The starting design is a nanobody modelled against PTS system transporter subunit IIA from Lactobacillaceae, with all three of its binding loops (CDRs) resting on the target.

Target sequence: MFIKERTDLNEVNVTTDVHTDVAVPAEKHAALGTIATILSTNRPISADELRDNLIAREDESSTGFGNGVAIPHAKVNGLTEPFVGVVTFKQPVAWDSLDGQPVSIAIVLVMPDQNGADKLHLKMLSKLARKLMDDDFIKALKDAQHDGSQMTKVLDRVL

Starting design: EVQLVESGGGLVQPGGSLRLSCAASGFTLSKYDMSWVRQAPGKGLEWIGRITTYGRTKYNPSLESLVTISRDNSKNTLYLQMNSLRAEDTATYYCARHLAPVSFDSPEGFGYWGQGTTVTVSS

Here is the predicted structure of the unmutated complex.
């Protein structure tokens, strides 16, 4: 009997790392620095590199999606598999979002900086961006912004 | 409804210039990263360049000296200026809106596409 293994980029295991109610500086670049420090902790990646790459991406255009959500993203050396870090803020931060609203939820996609990973990175970002157009998903994110367990469950529905 | 309509294509002689337009409706053009891509007959999609919400441009290095992307926010219209056209620039040209806020130079990063306008460079 021939067993065919299903290969689907949408089924790649992506770990999530959730931090709720974080006090971040009230300015976007400084907030990205705090986010980078948090998400690089206990990982074989440089906080300085992650910060710089998140800021460089943000300087091309805002990652502020709207409805209080941003999706910062960057590649970084030292990482073998992608991960998603969610950081929710104690106080909203101005992010030049599409709808002009400040951000309280940062969904950060951190990717390996390796050849051949670009299609996976794009598919993950595209899935997340399309889901953020769903009002029910936005409500679920906001309902979970103070509860890391619940936030993890919300993200499992996407990733 | 989000719509993108390209225009300005046609027949042009080698060495000539052409400006393509992309009229956007259903959204504010300046709030999204926008790209131009093309597809030559029998070839895959080729990314030409993009302009960000902050007005920053980036081009495919192979085309950088020949093309300029601009926009007119008051007309909600994106432009592609092409100069020194060659037979190999014969293609269908598309504008695309990036998935906001996703900014990659690949079709999977684009949420909406126009129908295209055809440019023919006759030798």

Numbering runs sequentially along each chain and follows no antibody scheme. The binder's CDR1 and CDR2 gather around target Glu60 and Ser61. In CDR3, Pro101 sits against target Thr63, Phe65 and Ile71, while Leu99, Val102 and Phe104 line the target helix carrying Leu122 and Leu125. All structures and binding effects here come from a prediction model, not from experiments. Each mutant is built on, and compared with, the best design so far, called the template.

Problem: Binder Pro101 touches target Thr63, Phe65 and Ile71, and its backbone hydrogen-bonds to target Arg57. What does P101V do?

Solution: The modelled interface improves, and this mutant becomes the template. Valine keeps the same partners, while binder Thr53, Tyr54 and Phe104 gain contacts. Removing proline's rigid ring may let the loops settle more closely.

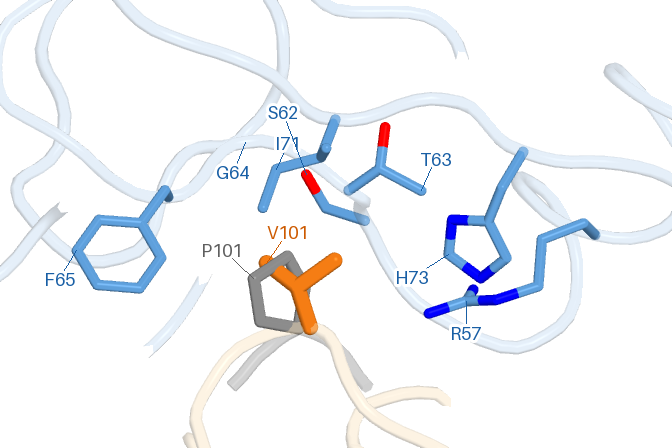
P101V beside target Arg57, Thr63, Phe65 and Ile71, with the old side chain gray, the new one orange and target residues blue. Each close-up shows one of several predicted models, with close polar atoms joined by dashes; the description keeps to bonds found in a majority of the models.

Problem: Gly109 in CDR3 only grazes target Leu122 and Ser126. How does G109R fare?

Solution: It is predicted to bind far worse. No reliable binding arrangement emerges, perhaps because arginine cannot fit where there was no side chain.

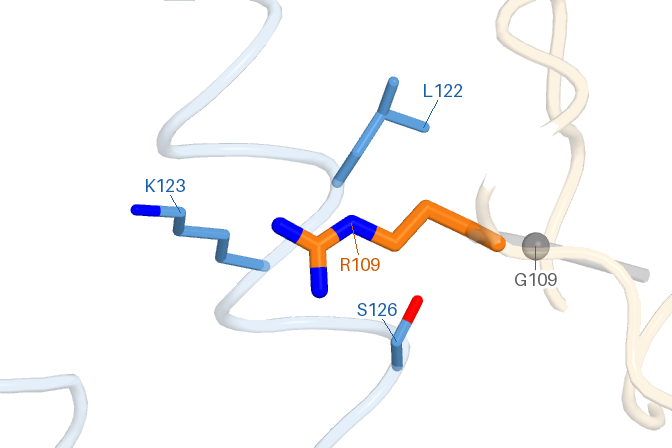
G109R with target Leu122, Lys123 and Ser126.

Problem: Asp33 in CDR1 hydrogen-bonds to target Ser61. What happens when D33E lengthens it?

Solution: The modelled interface deteriorates. Glutamate merely brushes Ser61, and binder Thr53 loses its contact with that serine. The charge is unchanged, so the extra length is the likely cause.

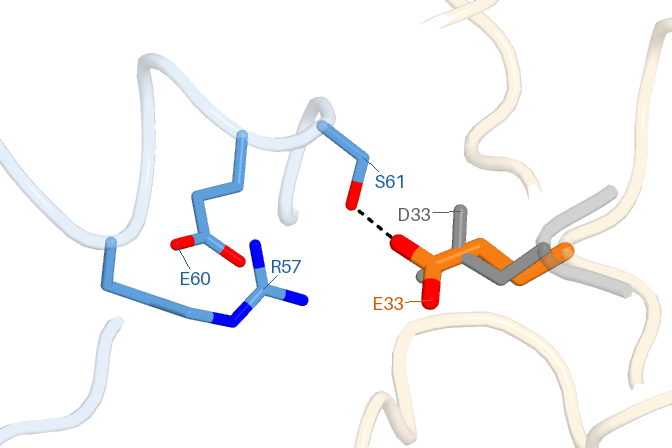
D33E with target Arg57, Glu60 and Ser61.

Problem: Arg50 in CDR2 forms a salt bridge with target Glu60. What follows from R50S?

Solution: This mutant is predicted to bind worse. Serine makes no lasting contact, and binder Thr52 stops packing against Glu60. Arginine may support its neighbours as well as supplying charge.

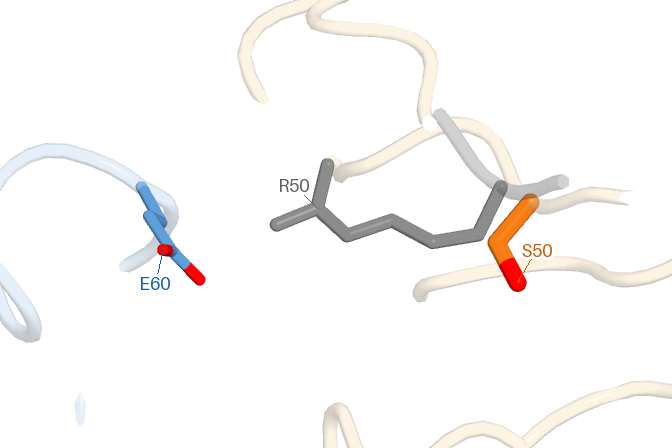
R50S with target Glu60.

Problem: Ser103 in CDR3 lightly touches target Arg57 and Ser61. What does a negative charge, S103D, do here?

Solution: The design is predicted to bind better, and S103D joins P101V in the template. Aspartate forms a salt bridge with target Arg57 and a hydrogen bond with target His73. These apparently outweigh the loss of binder Arg50's bridge to target Glu60.

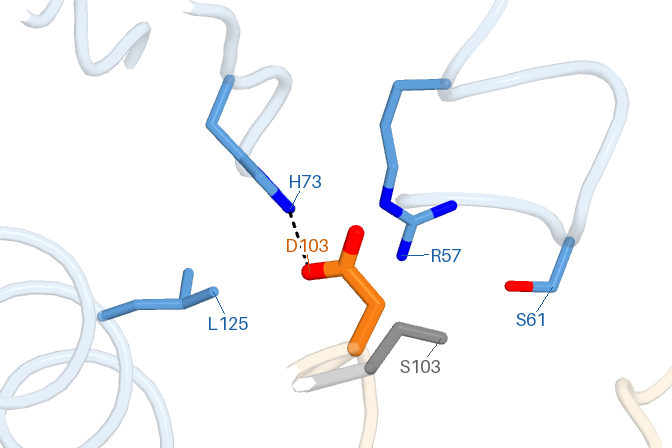
S103D with target Arg57, Ser61 and His73.

Problem: In this template, binder Asp33 only skims target Ser61. What comes of D33Y?

Solution: The modelled interface deteriorates sharply. Tyrosine hydrogen-bonds to Ser61, but the binder shifts, and its Thr52 and Thr53 lose their hold on target Glu60 and Ser61. As with glutamate, a larger residue seems to fit poorly.

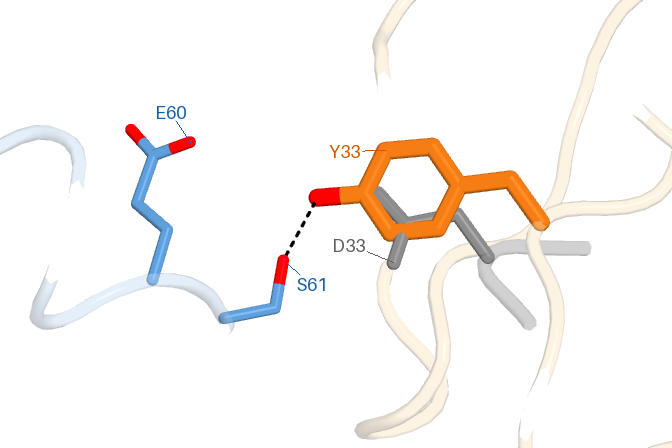
D33Y with target Glu60 and Ser61.

Problem: Tyr54 in CDR2 lies across target Asp59 through Ser62 and hydrogen-bonds to target Asp96. How does Y54R suit this acidic patch?

Solution: It is predicted to bind worse. Arginine touches target Glu60 and bonds to the Asp59 backbone, but gives up Asp96 and approaches target Lys28. Lost ring packing and repulsion between positive charges probably both count.

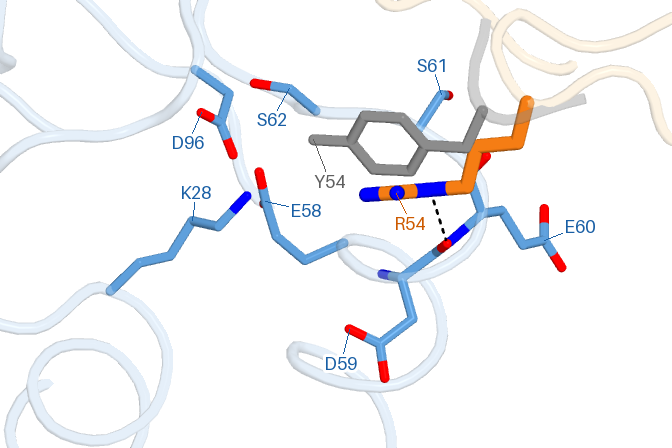
Y54R with target Lys28, Asp59, Glu60 and Asp96.

Problem: Val102 in CDR3 rests on target Leu125. What is the effect of V102T, similar in shape but polar?

Solution: The modelled interface deteriorates. Threonine still meets Leu125, so no lost partner explains the result. A hydroxyl may be costly to bury against leucine.

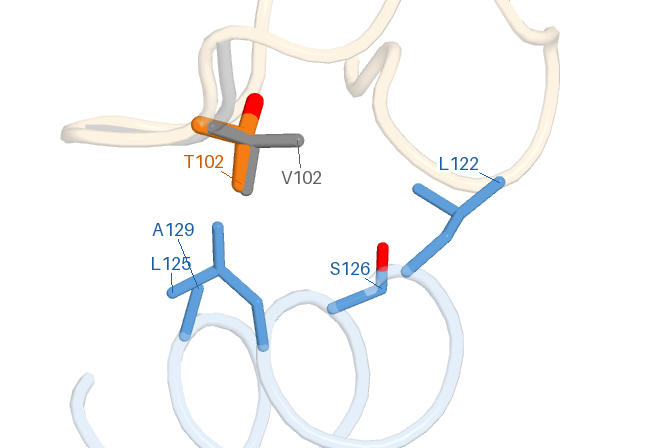
V102T with target Leu122, Leu125 and Ala129.

Problem: Glu108 in CDR3 leans on target Leu122. What if E108Q removes its charge?

Solution: The mutant is predicted to bind worse. Glutamine keeps that contact, and binder Arg50 regains its bridge to target Glu60, so the contacts leave this outcome unexplained.

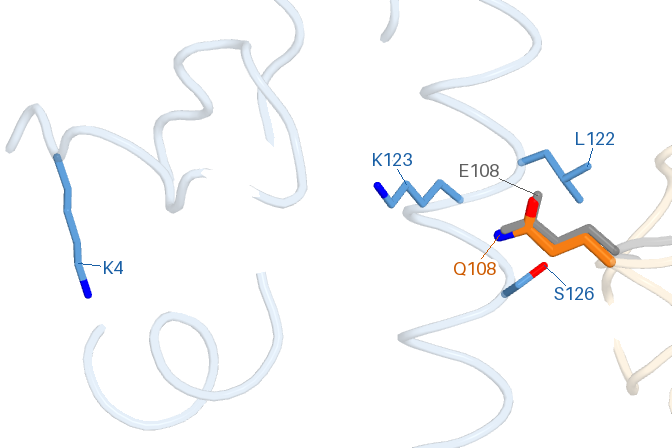
E108Q with target Lys4, Leu122 and Lys123.

Problem: Binder Lys58, in CDR2, lies against target Glu60 and forms a salt bridge with it. Where does K58N lead?

Solution: The modelled interface deteriorates. Short, neutral asparagine hardly reaches Glu60, and the missing charge pair is the likely cost.

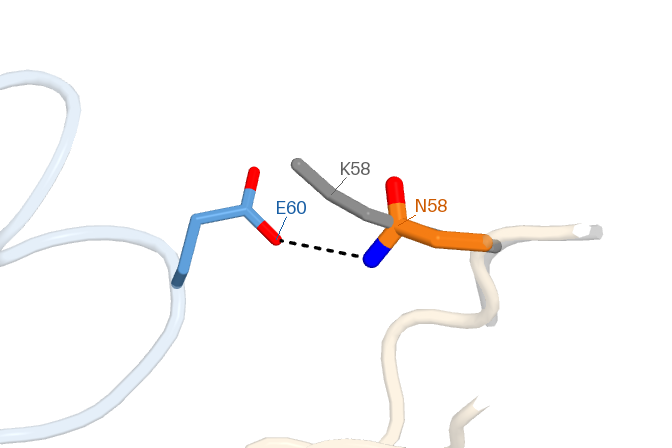
K58N with target Glu60.

Problem: Thr52 in CDR2 touches target Glu60 and hydrogen-bonds to its backbone. How does T52H compare?

Solution: It is predicted to bind worse. Histidine stays against Glu60 but drops the backbone bond. New hydrogen bonds from binder Asp33 and Thr53 to target Ser61 apparently do not compensate.

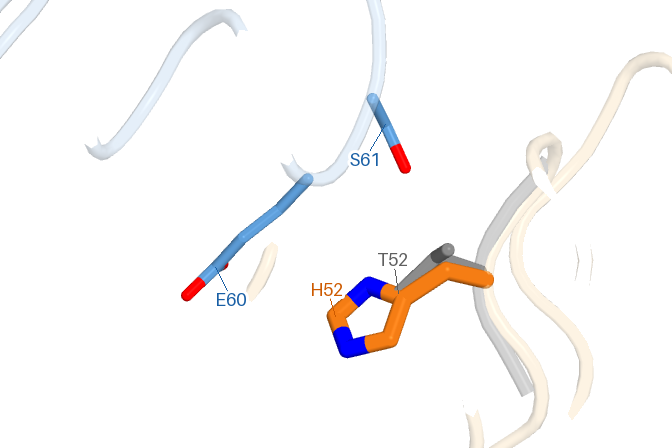
T52H with target Glu60 and Ser61.

Problem: Binder Val102 sits against Leu125 on the target helix. What does V102R do?

Solution: This mutant is predicted to bind much worse, and it cannot be placed on the target with confidence. Together with the threonine result, that suggests a preference for a compact, nonpolar side chain.

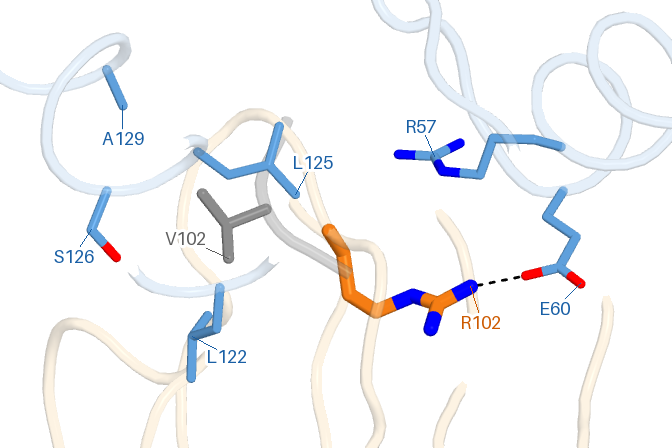
V102R with target Arg57, Leu122, Leu125 and Ala129.

Problem: Phe104 in CDR3 covers target Asp118, His121, Leu122 and Leu125. What changes with F104H?

Solution: Predicted binding is about the same, and the template keeps phenylalanine. Histidine retains only His121 and Leu122, which hints that a smaller ring against those residues is enough.

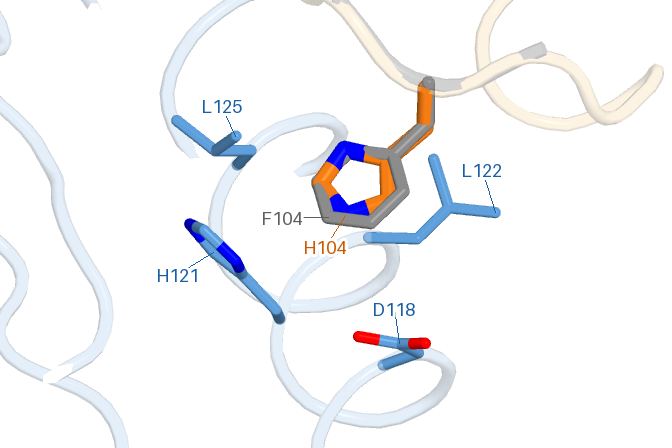
F104H with target Asp118, His121, Leu122 and Leu125.

Problem: Binder Val101 contacts target Thr63, Phe65 and Ile71, with a backbone bond to target Arg57. With binder Asp103 now present, what does the reversal V101P do?

Solution: The modelled interface deteriorates. Proline keeps the backbone bond and touches target Ser62 and Thr63, but leaves Phe65 and Ile71. Asp103 also loses its salt bridge to Arg57, again suggesting that proline restricts how the loop settles.

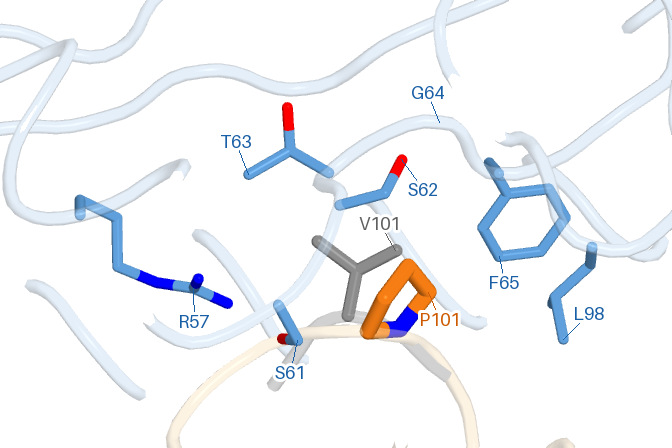
V101P with target Arg57, Ser62, Thr63 and Phe65.

Problem: Binder Lys58 pairs with target Glu60. How does K58R, another positive residue, perform?

Solution: The modelled interface holds roughly steady, and lysine stays. Arginine preserves the salt bridge that asparagine lost, so a positive charge within reach seems to be what matters.

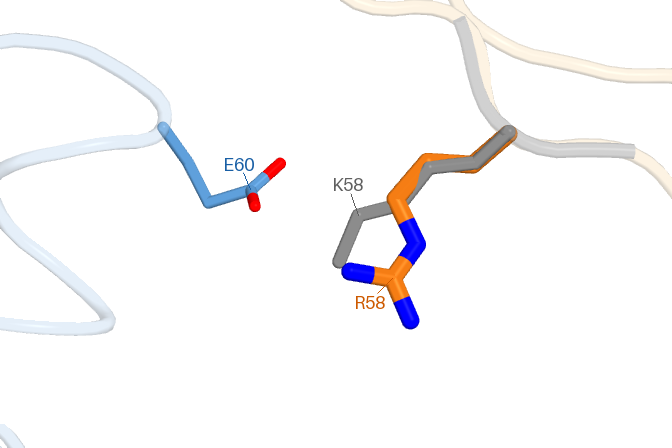
K58R with target Glu60.

Problem: Thr53 in CDR2 presses on target Ser61. What happens when T53S removes its methyl group?

Solution: The modelled interface improves, and the mutation enters the template. Serine only brushes target Glu60, Ser61 and Ser62, while binder Asp33 regains its hydrogen bond to Ser61. The smaller residue may leave room for that bond, though the bond also appears in mutants that fare worse.

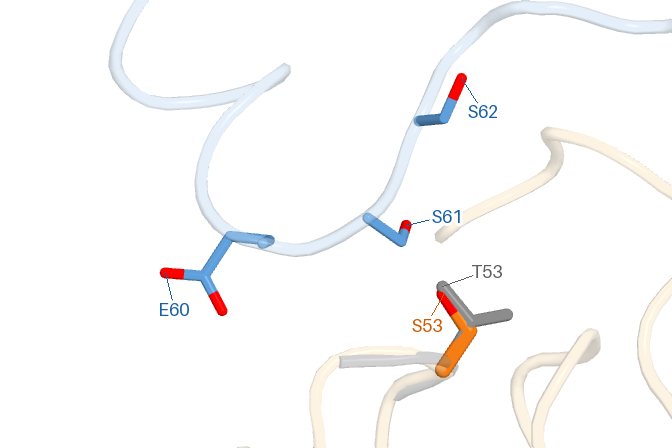
T53S with target Glu60, Ser61 and Ser62.

Problem: Pro107 in CDR3 has no persistent contact with the target. What is the result of P107H?

Solution: The design is predicted to bind far worse. Histidine finds no stable partner either, and binder Glu108 comes off target Leu122. The effect may be indirect, through the shape of the loop.

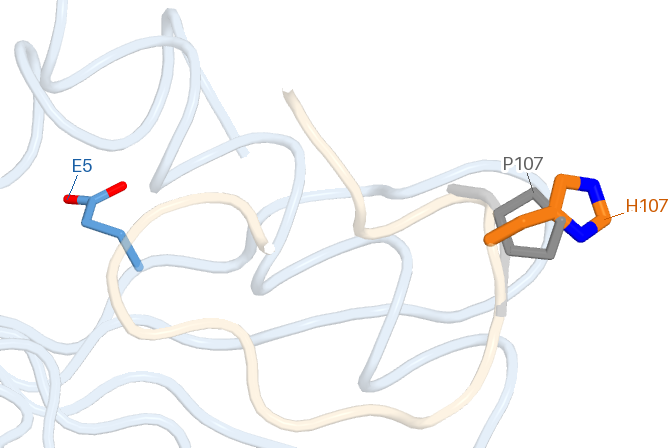
P107H with target Glu5.

Problem: What about P107N, which puts a small polar residue in place of that same unengaged binder proline?

Solution: Here too the modelled interface deteriorates greatly. Asparagine makes no lasting contact, and packing is lost between binder Tyr54 and target Asp96 and between binder Phe104 and target Asp118. Both replacements point to proline bracing CDR3.

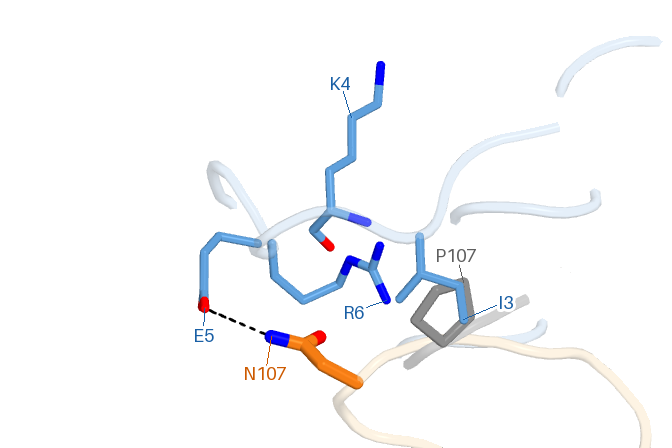
P107N with target Ile3, Lys4, Glu5 and Arg6.

The best design overall carries T53S/P101V/S103D. It is predicted to bind far better than the starting design, with a confidently modelled interface.

Final design: EVQLVESGGGLVQPGGSLRLSCAASGFTLSKYDMSWVRQAPGKGLEWIGRITSYGRTKYNPSLESLVTISRDNSKNTLYLQMNSLRAEDTATYYCARHLAVVDFDSPEGFGYWGQGTTVTVSS

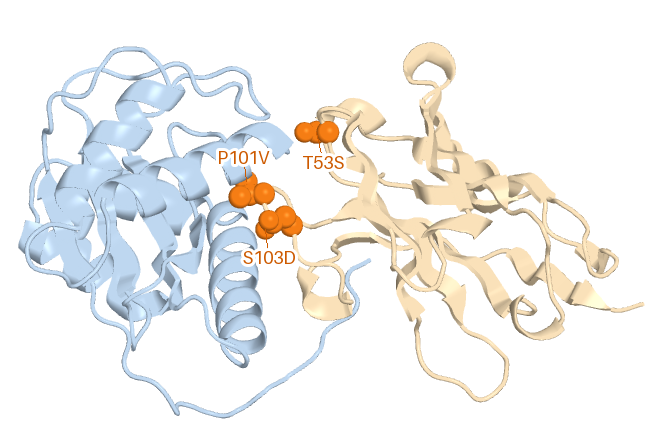
The whole final complex, with the target pale blue, the binder pale orange and the T53S/P101V/S103D side chains as orange spheres.

Against this target, the predictions favor a CDR3 that combines nonpolar packing with a well-placed negative charge. That means valine at binder position 101 against target Phe65 and Ile71, a compact hydrophobic residue at 102 against target Leu125, and aspartate at 103 for target Arg57 and His73. At binder position 104, either phenylalanine or histidine serves along the target helix.

Around target Glu60 and Ser61, they favor short polar side chains on the binder: Asp33, Thr52 and Ser53. Binder Tyr54 spans this patch and reaches target Asp96, while lysine or arginine at binder position 58 offers Glu60 a countercharge. Binder Arg50 is preferred to serine even though its salt bridge comes and goes.

The changes to the binder that they disfavor are larger residues at 33 and 52, arginine at 54 or 109, polar or charged residues at 102, proline at 101, and neutral amides at 58 or 108. They also favor keeping binder Pro107, a reminder that a residue can matter greatly without holding on to the target itself.